User: The target is a SnoaL-like domain-containing protein from Actinomycetes.
Target sequence: MDHLSRLVAVEEVRRVMARYVYNADHHRWDDLAALFTPDAPFTAYAVDGTVQAQMTGRDDIAQQLKSRNDPDSVLVHHLFSSEVDIEPEDSATGVWAMEDVVTRPSASEGEPTGMHGYGHYRVRFARLDGRWAIAELRITRLRLDWTR
Starting minibinder: SPLTEEERRERRRARRELERDLVEALRLYASGKLSREQLREKFEKLLRENPEMNWAELKEVFKRALARAGGIDSEEEAEKLLKMFKRVFQTNVV

Here is the predicted structure of the unmutated complex.
Amino acid sequence: MDHLSRLVAVEEVRRVMARYVYNADHHRWDDLAALFTPDAPFTAYAVDGTVQAQMTGRDDIAQQLKSRNDPDSVLVHHLFSSEVDIEPEDSATGVWAMEDVVTRPSASEGEPTGMHGYGHYRVRFARLDGRWAIAELRITRLRLDWTR
Amino acid sequence: SPLTEEERRERRRARRELERDLVEALRLYASGKLSREQLREKFEKLLRENPEMNWAELKEVFKRALARAGGIDSEEEAEKLLKMFKRVFQTNVV
């Protein structure tokens, strides 16, 4: 792969993750899930490194994220620095630093009203039918703050 | 893709184990041996042990556990307990 084609692929892969967080912020769970390959695993880890959630495939991802995020939740996801590697056979990997803020306006008395998370998206990509898709997503957490 | 037959058997076993553990926790809560905070902590542990289960599965297992545990006869209290279980499930993972 020549240098220009590699740079274009990197930009396309970064655009997939930009679409991911935009769709999450707007509760577009079906559009978010469509960014994945049909059978992609999605694993969320707790701060202590244990697996907090495991999803597999588009339908499972859309349904679980929808059920984990009430419609009145306010979601804000920001991506920061990333490293992306274009690999042989239409594959890529990348790591994004990220933060998220979630606010729950209908939180009951005694429940947290929100959270602020810090961590990384660790992503494997595959080019499917001429387009880049998420073939695996792992979310690792460095810190999670609760708002009362 | 679809689960293998072995994976389906393991999933069924995990659901049965979760149901038994929830029945135990709910019985202790209903008898006053667990506080509301202690019950929530048990929910957190049980959900962490079953990270692959979706809400549809968890809701059905929880409802069966409520019915089997007994001692929670008020529909209002049952709904509050289900809501607490869902809130523990809803830890942000996006």
């Amino acid at each position: 792969m020549d240098h220009l084609s590699r740079l274009v692929a990197v930009e396309e892969v970064r655009r997939v993750m930009a679409r991911y967080v935009y769709n999450a912020d707007h509760h577009r769970w079906d559009d978010l899930a469509a960014l994945f390959t049909p059978d992609a695993p999605f694993t969320a880890y707790a701060v202590d490194g244990t697996v907090q959630a495991q999803m597999t495939g588009r339908d499972d991802i859309a349904q679980q994220l929808k059920s984990r995020n009430d419609p009145d939740s306010v979601l804000v996801h920001h991506l920061f620095s990333s490293e992306v590697d274009i690999e042989p056979e239409d594959s890529a990997t990348g790591v994004w630093a990220m933060e998220d803020v979630v606010t729950r306006p209908s939180a009951s008395e005694g429940e947290p009203t929100g959270m602020h998370g810090y961590g990384h998206y660790r992503v494997r990509f595959a080019r499917l039918d001429g387009r880049w898709a998420i073939a695996e997503l792992r979310i690792t957490r460095l810190r999670l703050d609760w708002t009362r | 893709s679809p689960l293998t037959e072995e994976e389906r058997r393991e999933r069924r076993r995990a659901r049965r184990e979760l149901e038994r553990d929830l029945v135990e926790a709910l019985r202790l809560y209903a008898s006053g041996k667990l506080s509301r905070e202690q019950l929530r902590e048990k929910f957190e542990k049980l959900l962490r042990e079953n990270p692959e289960m979706n809400w549809a599965e968890l809701k059905e297992v929880f409802k069966r556990a409520l019915a089997r545990a007994g001692g929670i006869d008020s529909e209002e209290e049952a709904e509050k307990l289900l809501k607490m279980f869902k809130r523990v499930f809803q830890t942000n993972v996006v």

Model: Every structure and effect described here is a prediction, and none rests on a binding measurement.

User: What do F89→Y and V94→F do to the binder?

Model: Together they are expected to enhance affinity, and this mutant becomes the current lead. In helix 4, Y89 still lies against target S67 and R68 and adds hydrogen bonds to them. At the binder's tip, V94 touches target Y20, W29 and H77, whereas F94 settles among F42, A44, A53, M55, L65, R68 and I139. That largely hydrophobic pocket plausibly suits a ring, though either change could supply the gain.

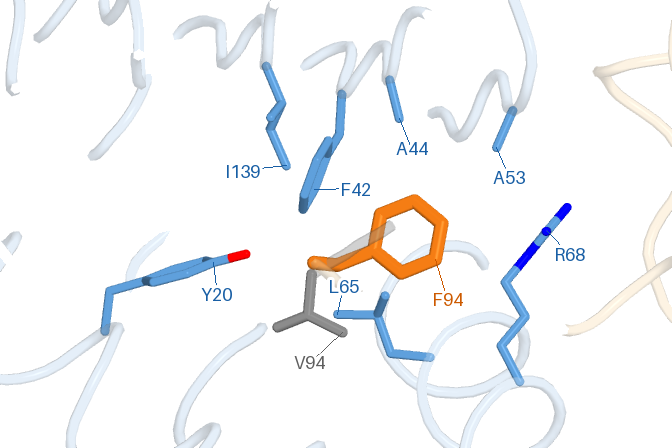
V94→F, with the old side chain gray, the new one orange, and target residues including F42, L65 and I139 blue. Here and below, any dashes link polar atoms that lie close in one sampled model; the text follows the consensus of the predictions, so the two can differ.

User: How about R48→H, K86→N and R87→H?

Model: That is a large predicted loss. In helix 2, H48 keeps a hydrogen bond to target T50 but gives up the salt bridge to D48. In helix 4, H87 hydrogen-bonds to target E111, replacing salt bridges to D70 and E111. Position 86 is marginal either way. Mostly neutral histidines may be poor partners for these acids.

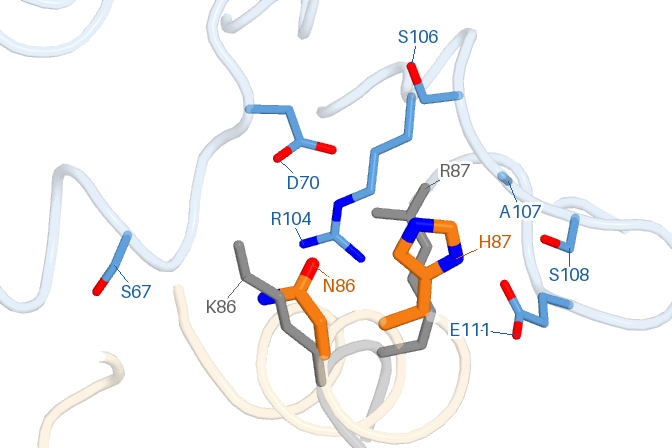
R87→H and K86→N near target S67, D70 and E111.

User: And W55→Q with K83→S?

Model: This mutant is predicted to bind much worse. Q55 in helix 3 still touches target S67, while position 83 in helix 4 switches its hydrogen bond from target S108 to E111. Those contacts explain little, though losing tryptophan's bulk could matter.

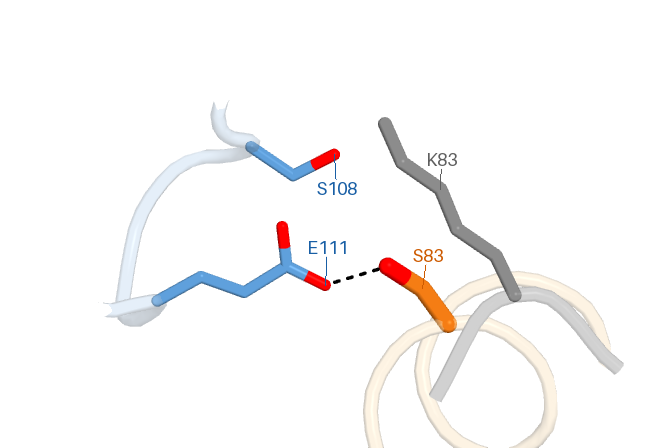
K83→S beside target S108 and E111.

User: What happens with R48→V and R87→E?

Model: The pair is predicted to be harmless but no improvement, so the lead stays. V48 forfeits the bonds to target D48 and T50. E87 trades salt bridges with target D70 and E111 for one with R104 and hydrogen-bonds to S108, while binder R40 pairs with E111. This patch carries both charges, which may let it accept a reversal.

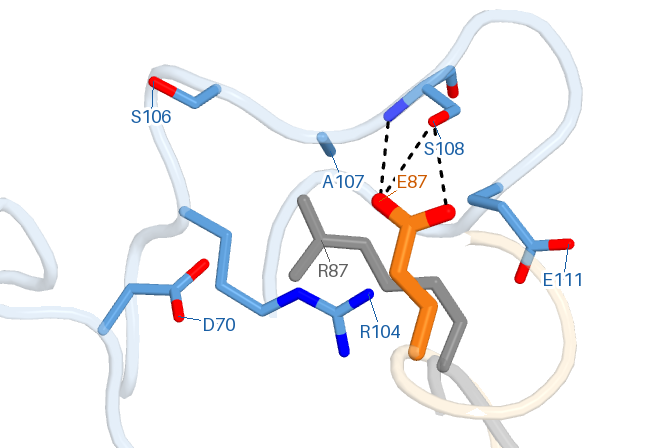
R87→E among target D70, R104, S108 and E111.

User: What about P51→G, M53→H and K83→L?

Model: They are expected to reduce affinity sharply. P51, in a binder loop, rests on target V51 and A53 and forms a backbone hydrogen bond with Q54; glycine holds no lasting contact. H53 moves onto that target strand, and L83 cannot hydrogen-bond to target S108. A floppier loop is one possible cause.

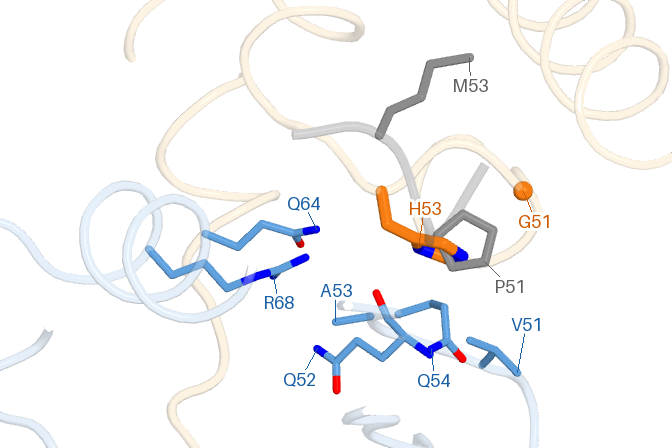
M53→H and P51→G along target V51 to Q54.

User: How do R87→K and Q90→N fare?

Model: They give a predicted loss. K87 keeps the salt bridge to target D70 but not to E111. In helix 4, N90 still contacts target R68 and D70 but loses hydrogen bonds to S67 and R104. Even conservative replacements may lack the necessary reach.

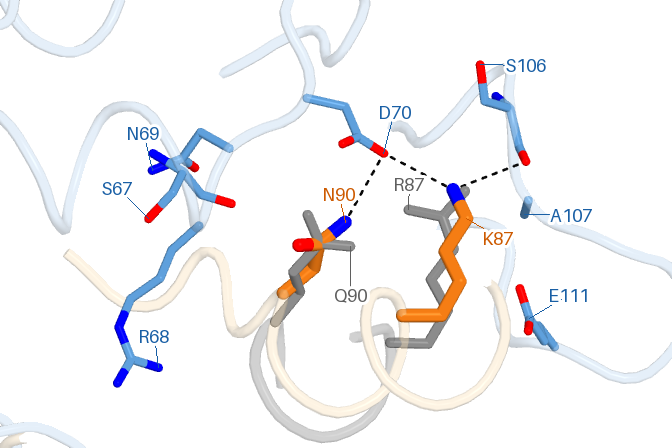
R87→K and Q90→N near target S67, R68, D70 and E111.

User: And M53→T, K86→Y and R87→H?

Model: This set is predicted to be very harmful. Position 53 stays peripheral, and Y86 gains a backbone partner in target S67, although binder Y89 loses its hydrogen bond there. H87 merely leans on target E111, so the missing salt bridges, with none formed in exchange, may contribute.

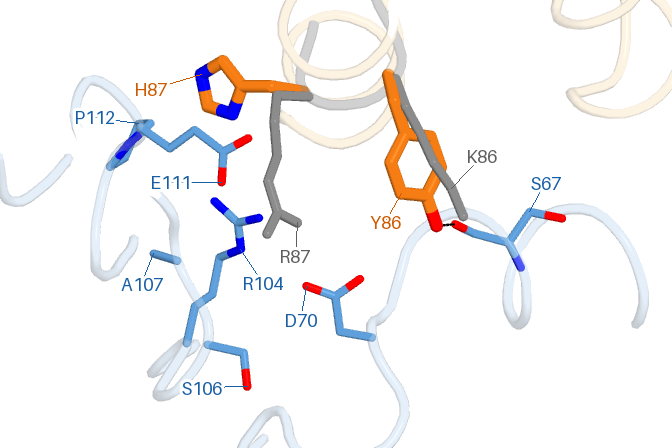
R87→H and K86→Y near target S67, D70 and E111.

User: What comes of R87→Y, Q90→E and N92→T?

Model: The result is a large predicted loss. Y87 lies against target R104, E111 and P112 without salt bridges. E90 pairs with target R104 but puts a negative charge beside D70, formerly a hydrogen-bond partner, which probably causes repulsion. In the binder's tail, T92 keeps the bond to target Q52 but loses R141.

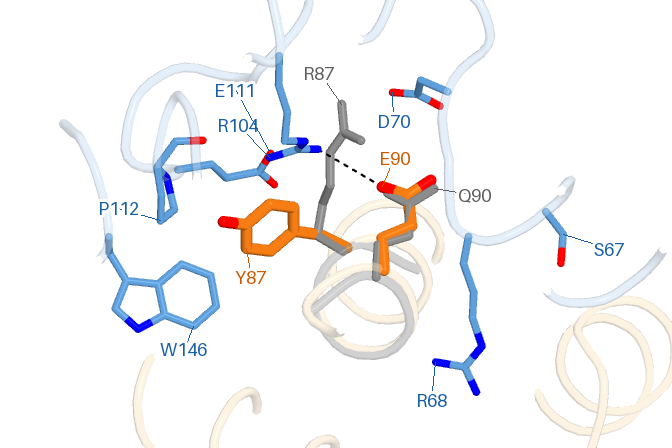
Q90→E and R87→Y near target D70, R104 and E111.

User: What about M53→L with N92→T?

Model: Predicted affinity is about unchanged, and the lead stands. Either residue at 53 only grazes target Q64. T92 stays against target Q52 without asparagine's hydrogen bonds to Q52 and R141. Those bonds appear dispensable, which suggests that the previous mutant suffers mainly from positions 87 and 90.

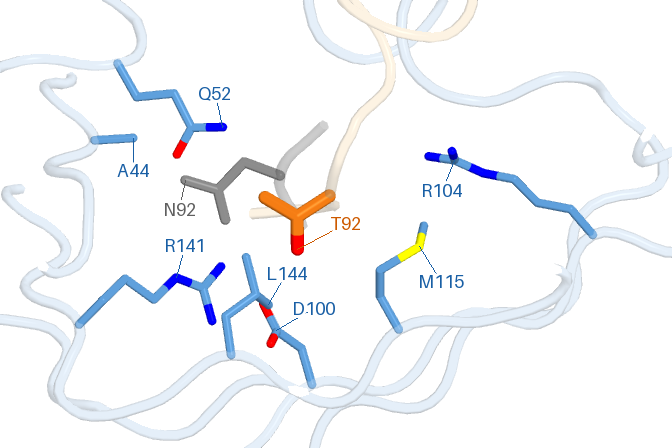
N92→T near target Q52 and R141.

User: And E52→N with A56→Q?

Model: They are predicted to be harmless, without displacing the lead. Both original residues are marginal. Now loop residue N52 touches target Q54 and bonds through its backbone to Q64, while Q56 in helix 3 hydrogen-bonds to target Q63. Bonds from the binder's tail to target Q52 and R141 disappear, perhaps offsetting the additions.

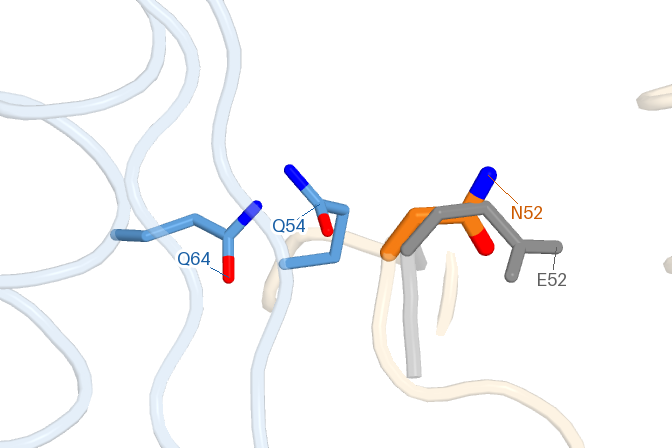
E52→N beside target Q54 and Q64.

User: What do P51→G and E52→D do?

Model: This mutant is predicted to bind far worse. Position 52 remains marginal, G51 loses the backbone bond to target Q54, and binder R48 lets go of target D48 and T50. Both glycine mutants fare badly, consistent with proline holding this loop in shape.

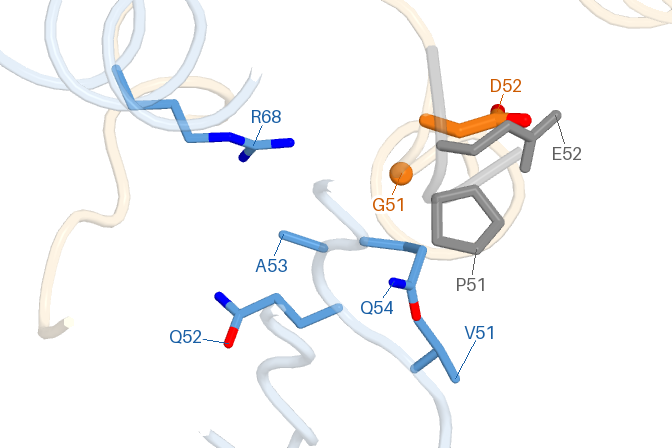
P51→G and E52→D along target V51 to Q54.

User: How about N54→F and R87→M?

Model: They are expected to reduce affinity. Loop residue N54 hydrogen-bonds to target Q63 and touches Q64, whereas F54 only brushes S67. M87 loses both salt bridges, although binder K86 picks up target D70. Hydrophobic side chains seem ill matched to these polar surfaces.

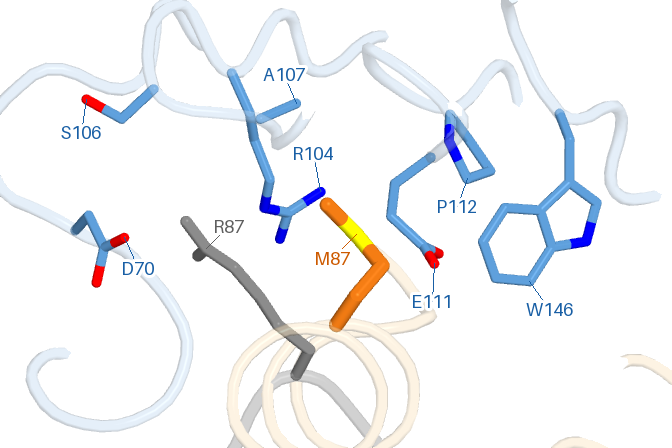
R87→M near target D70, E111, P112 and W146.

User: What happens with E52→S, T91→Q and N92→V?

Model: This is a predicted gain, and the mutant becomes the current lead. S52 gains contact with target Q54 and a backbone bond to Q64. Q91 stays against target W146 and bonds to Q52 through its backbone. V92 exchanges hydrogen bonds for close contact with target Q52 and R68, and binder K86 forms a salt bridge with target D70. A snugger tail may help, but no change is isolated.

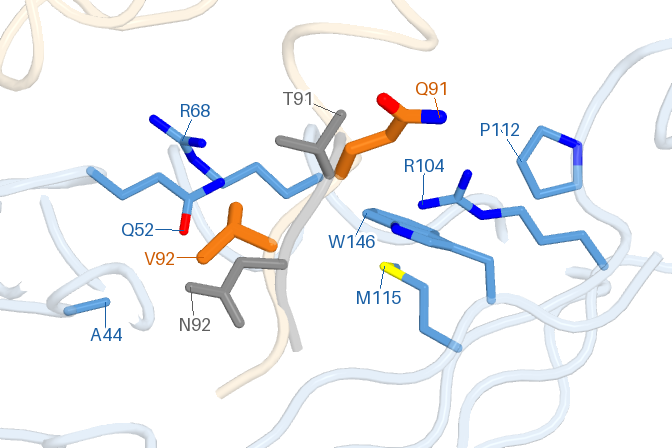
N92→V and T91→Q near target Q52, R68 and W146.

User: And P51→I with S52→R?

Model: The pair is predicted to be harmful. I51 covers target V51, Q52 and A53 but lacks the backbone bond to Q54. R52 finds no stable partner, giving up serine's contacts with target Q54 and Q64. Hydrophobic contact alone may not secure this loop.

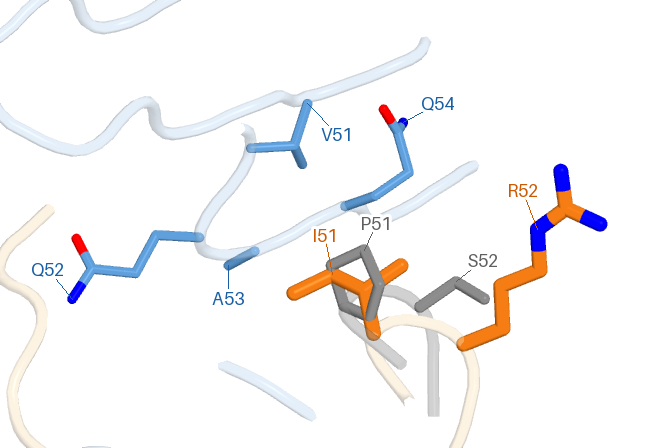
P51→I and S52→R along target V51 to Q54.

User: What about Q90→Y and F94→Y?

Model: They are expected to reduce affinity greatly. Y90 touches target R68 but loses glutamine's hydrogen bonds to S67, D70 and R104. Y94 stays in the pocket and bonds to target Q52, but loses M55 and the backbone bond to Y121. Either the lost network or a hydroxyl in a hydrophobic site could be responsible.

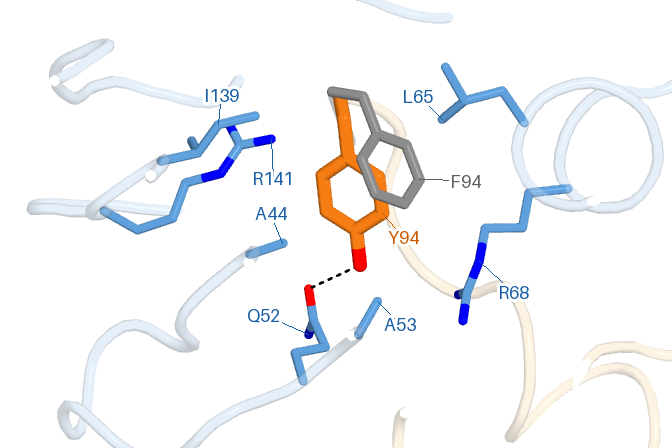
F94→Y among target A44, Q52, L65 and I139.

User: How do P51→I and Q90→I fare?

Model: They bring a large predicted loss. The binder cannot be placed reliably, so its new contacts are unknown. Isoleucine has neither the rigidity of P51 nor the polar side chain with which Q90 engages target D70, but that explanation is tentative.

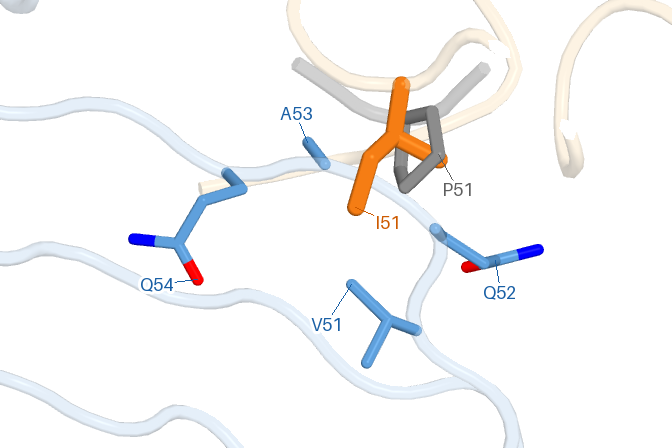
P51→I with target V51, Q52, A53 and Q54.

User: And P51→R with R87→N?

Model: This mutant is predicted to bind worse. R51 keeps target V51 and the backbone bond to Q54 but loses A53. N87 hydrogen-bonds to target S108 in place of its salt bridges, while binder R40 pairs with target E111. The surviving backbone bond apparently cannot make up for the other losses.

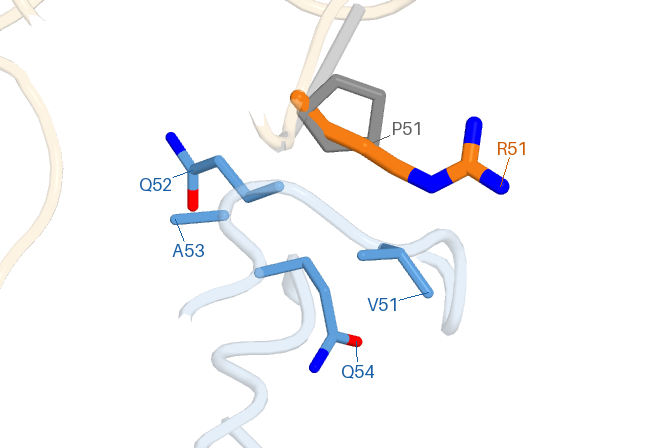
P51→R along target V51 to Q54.

User: Which design is best overall?

Model: The one carrying E52→S, F89→Y, T91→Q, N92→V and V94→F. It is predicted to bind far better than the start, and its interface is modelled with confidence.
Final sequence: SPLTEEERRERRRARRELERDLVEALRLYASGKLSREQLREKFEKLLRENPSMNWAELKEVFKRALARAGGIDSEEEAEKLLKMFKRVYQQVVF

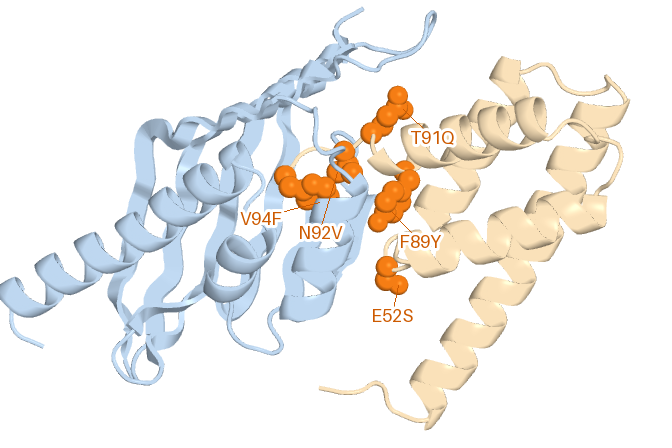
The whole final complex, with the target pale blue, the binder pale orange and side chains that differ from the start as orange spheres.

User: What does this target want from a binder?

Model: The predictions favor a hydrophobic tail, with F94 in the pocket around target F42, M55, L65 and I139, V93 against target V102 and M115, and V92 against target Q52 and R68. Beside it, they favor polar groups with enough reach: Y89 bonding to target S67 and R68, Q90 to S67 and D70, and Q91 lying against W146.

At binder position 87, they favor a side chain that forms salt bridges, either arginine facing target D70 and E111 or possibly glutamate facing R104. They also favor P51 on the target strand from V51 to Q54, with S52 and N54 nearby. Binder positions 48, 53 and 56 appear to tolerate some variation.

The patterns to avoid are replacing P51 or Q90, putting an uncharged residue at 87, and, on thinner evidence, replacing W55 or K83. Each accompanies predicted losses, but always alongside other changes, so these preferences remain inferences.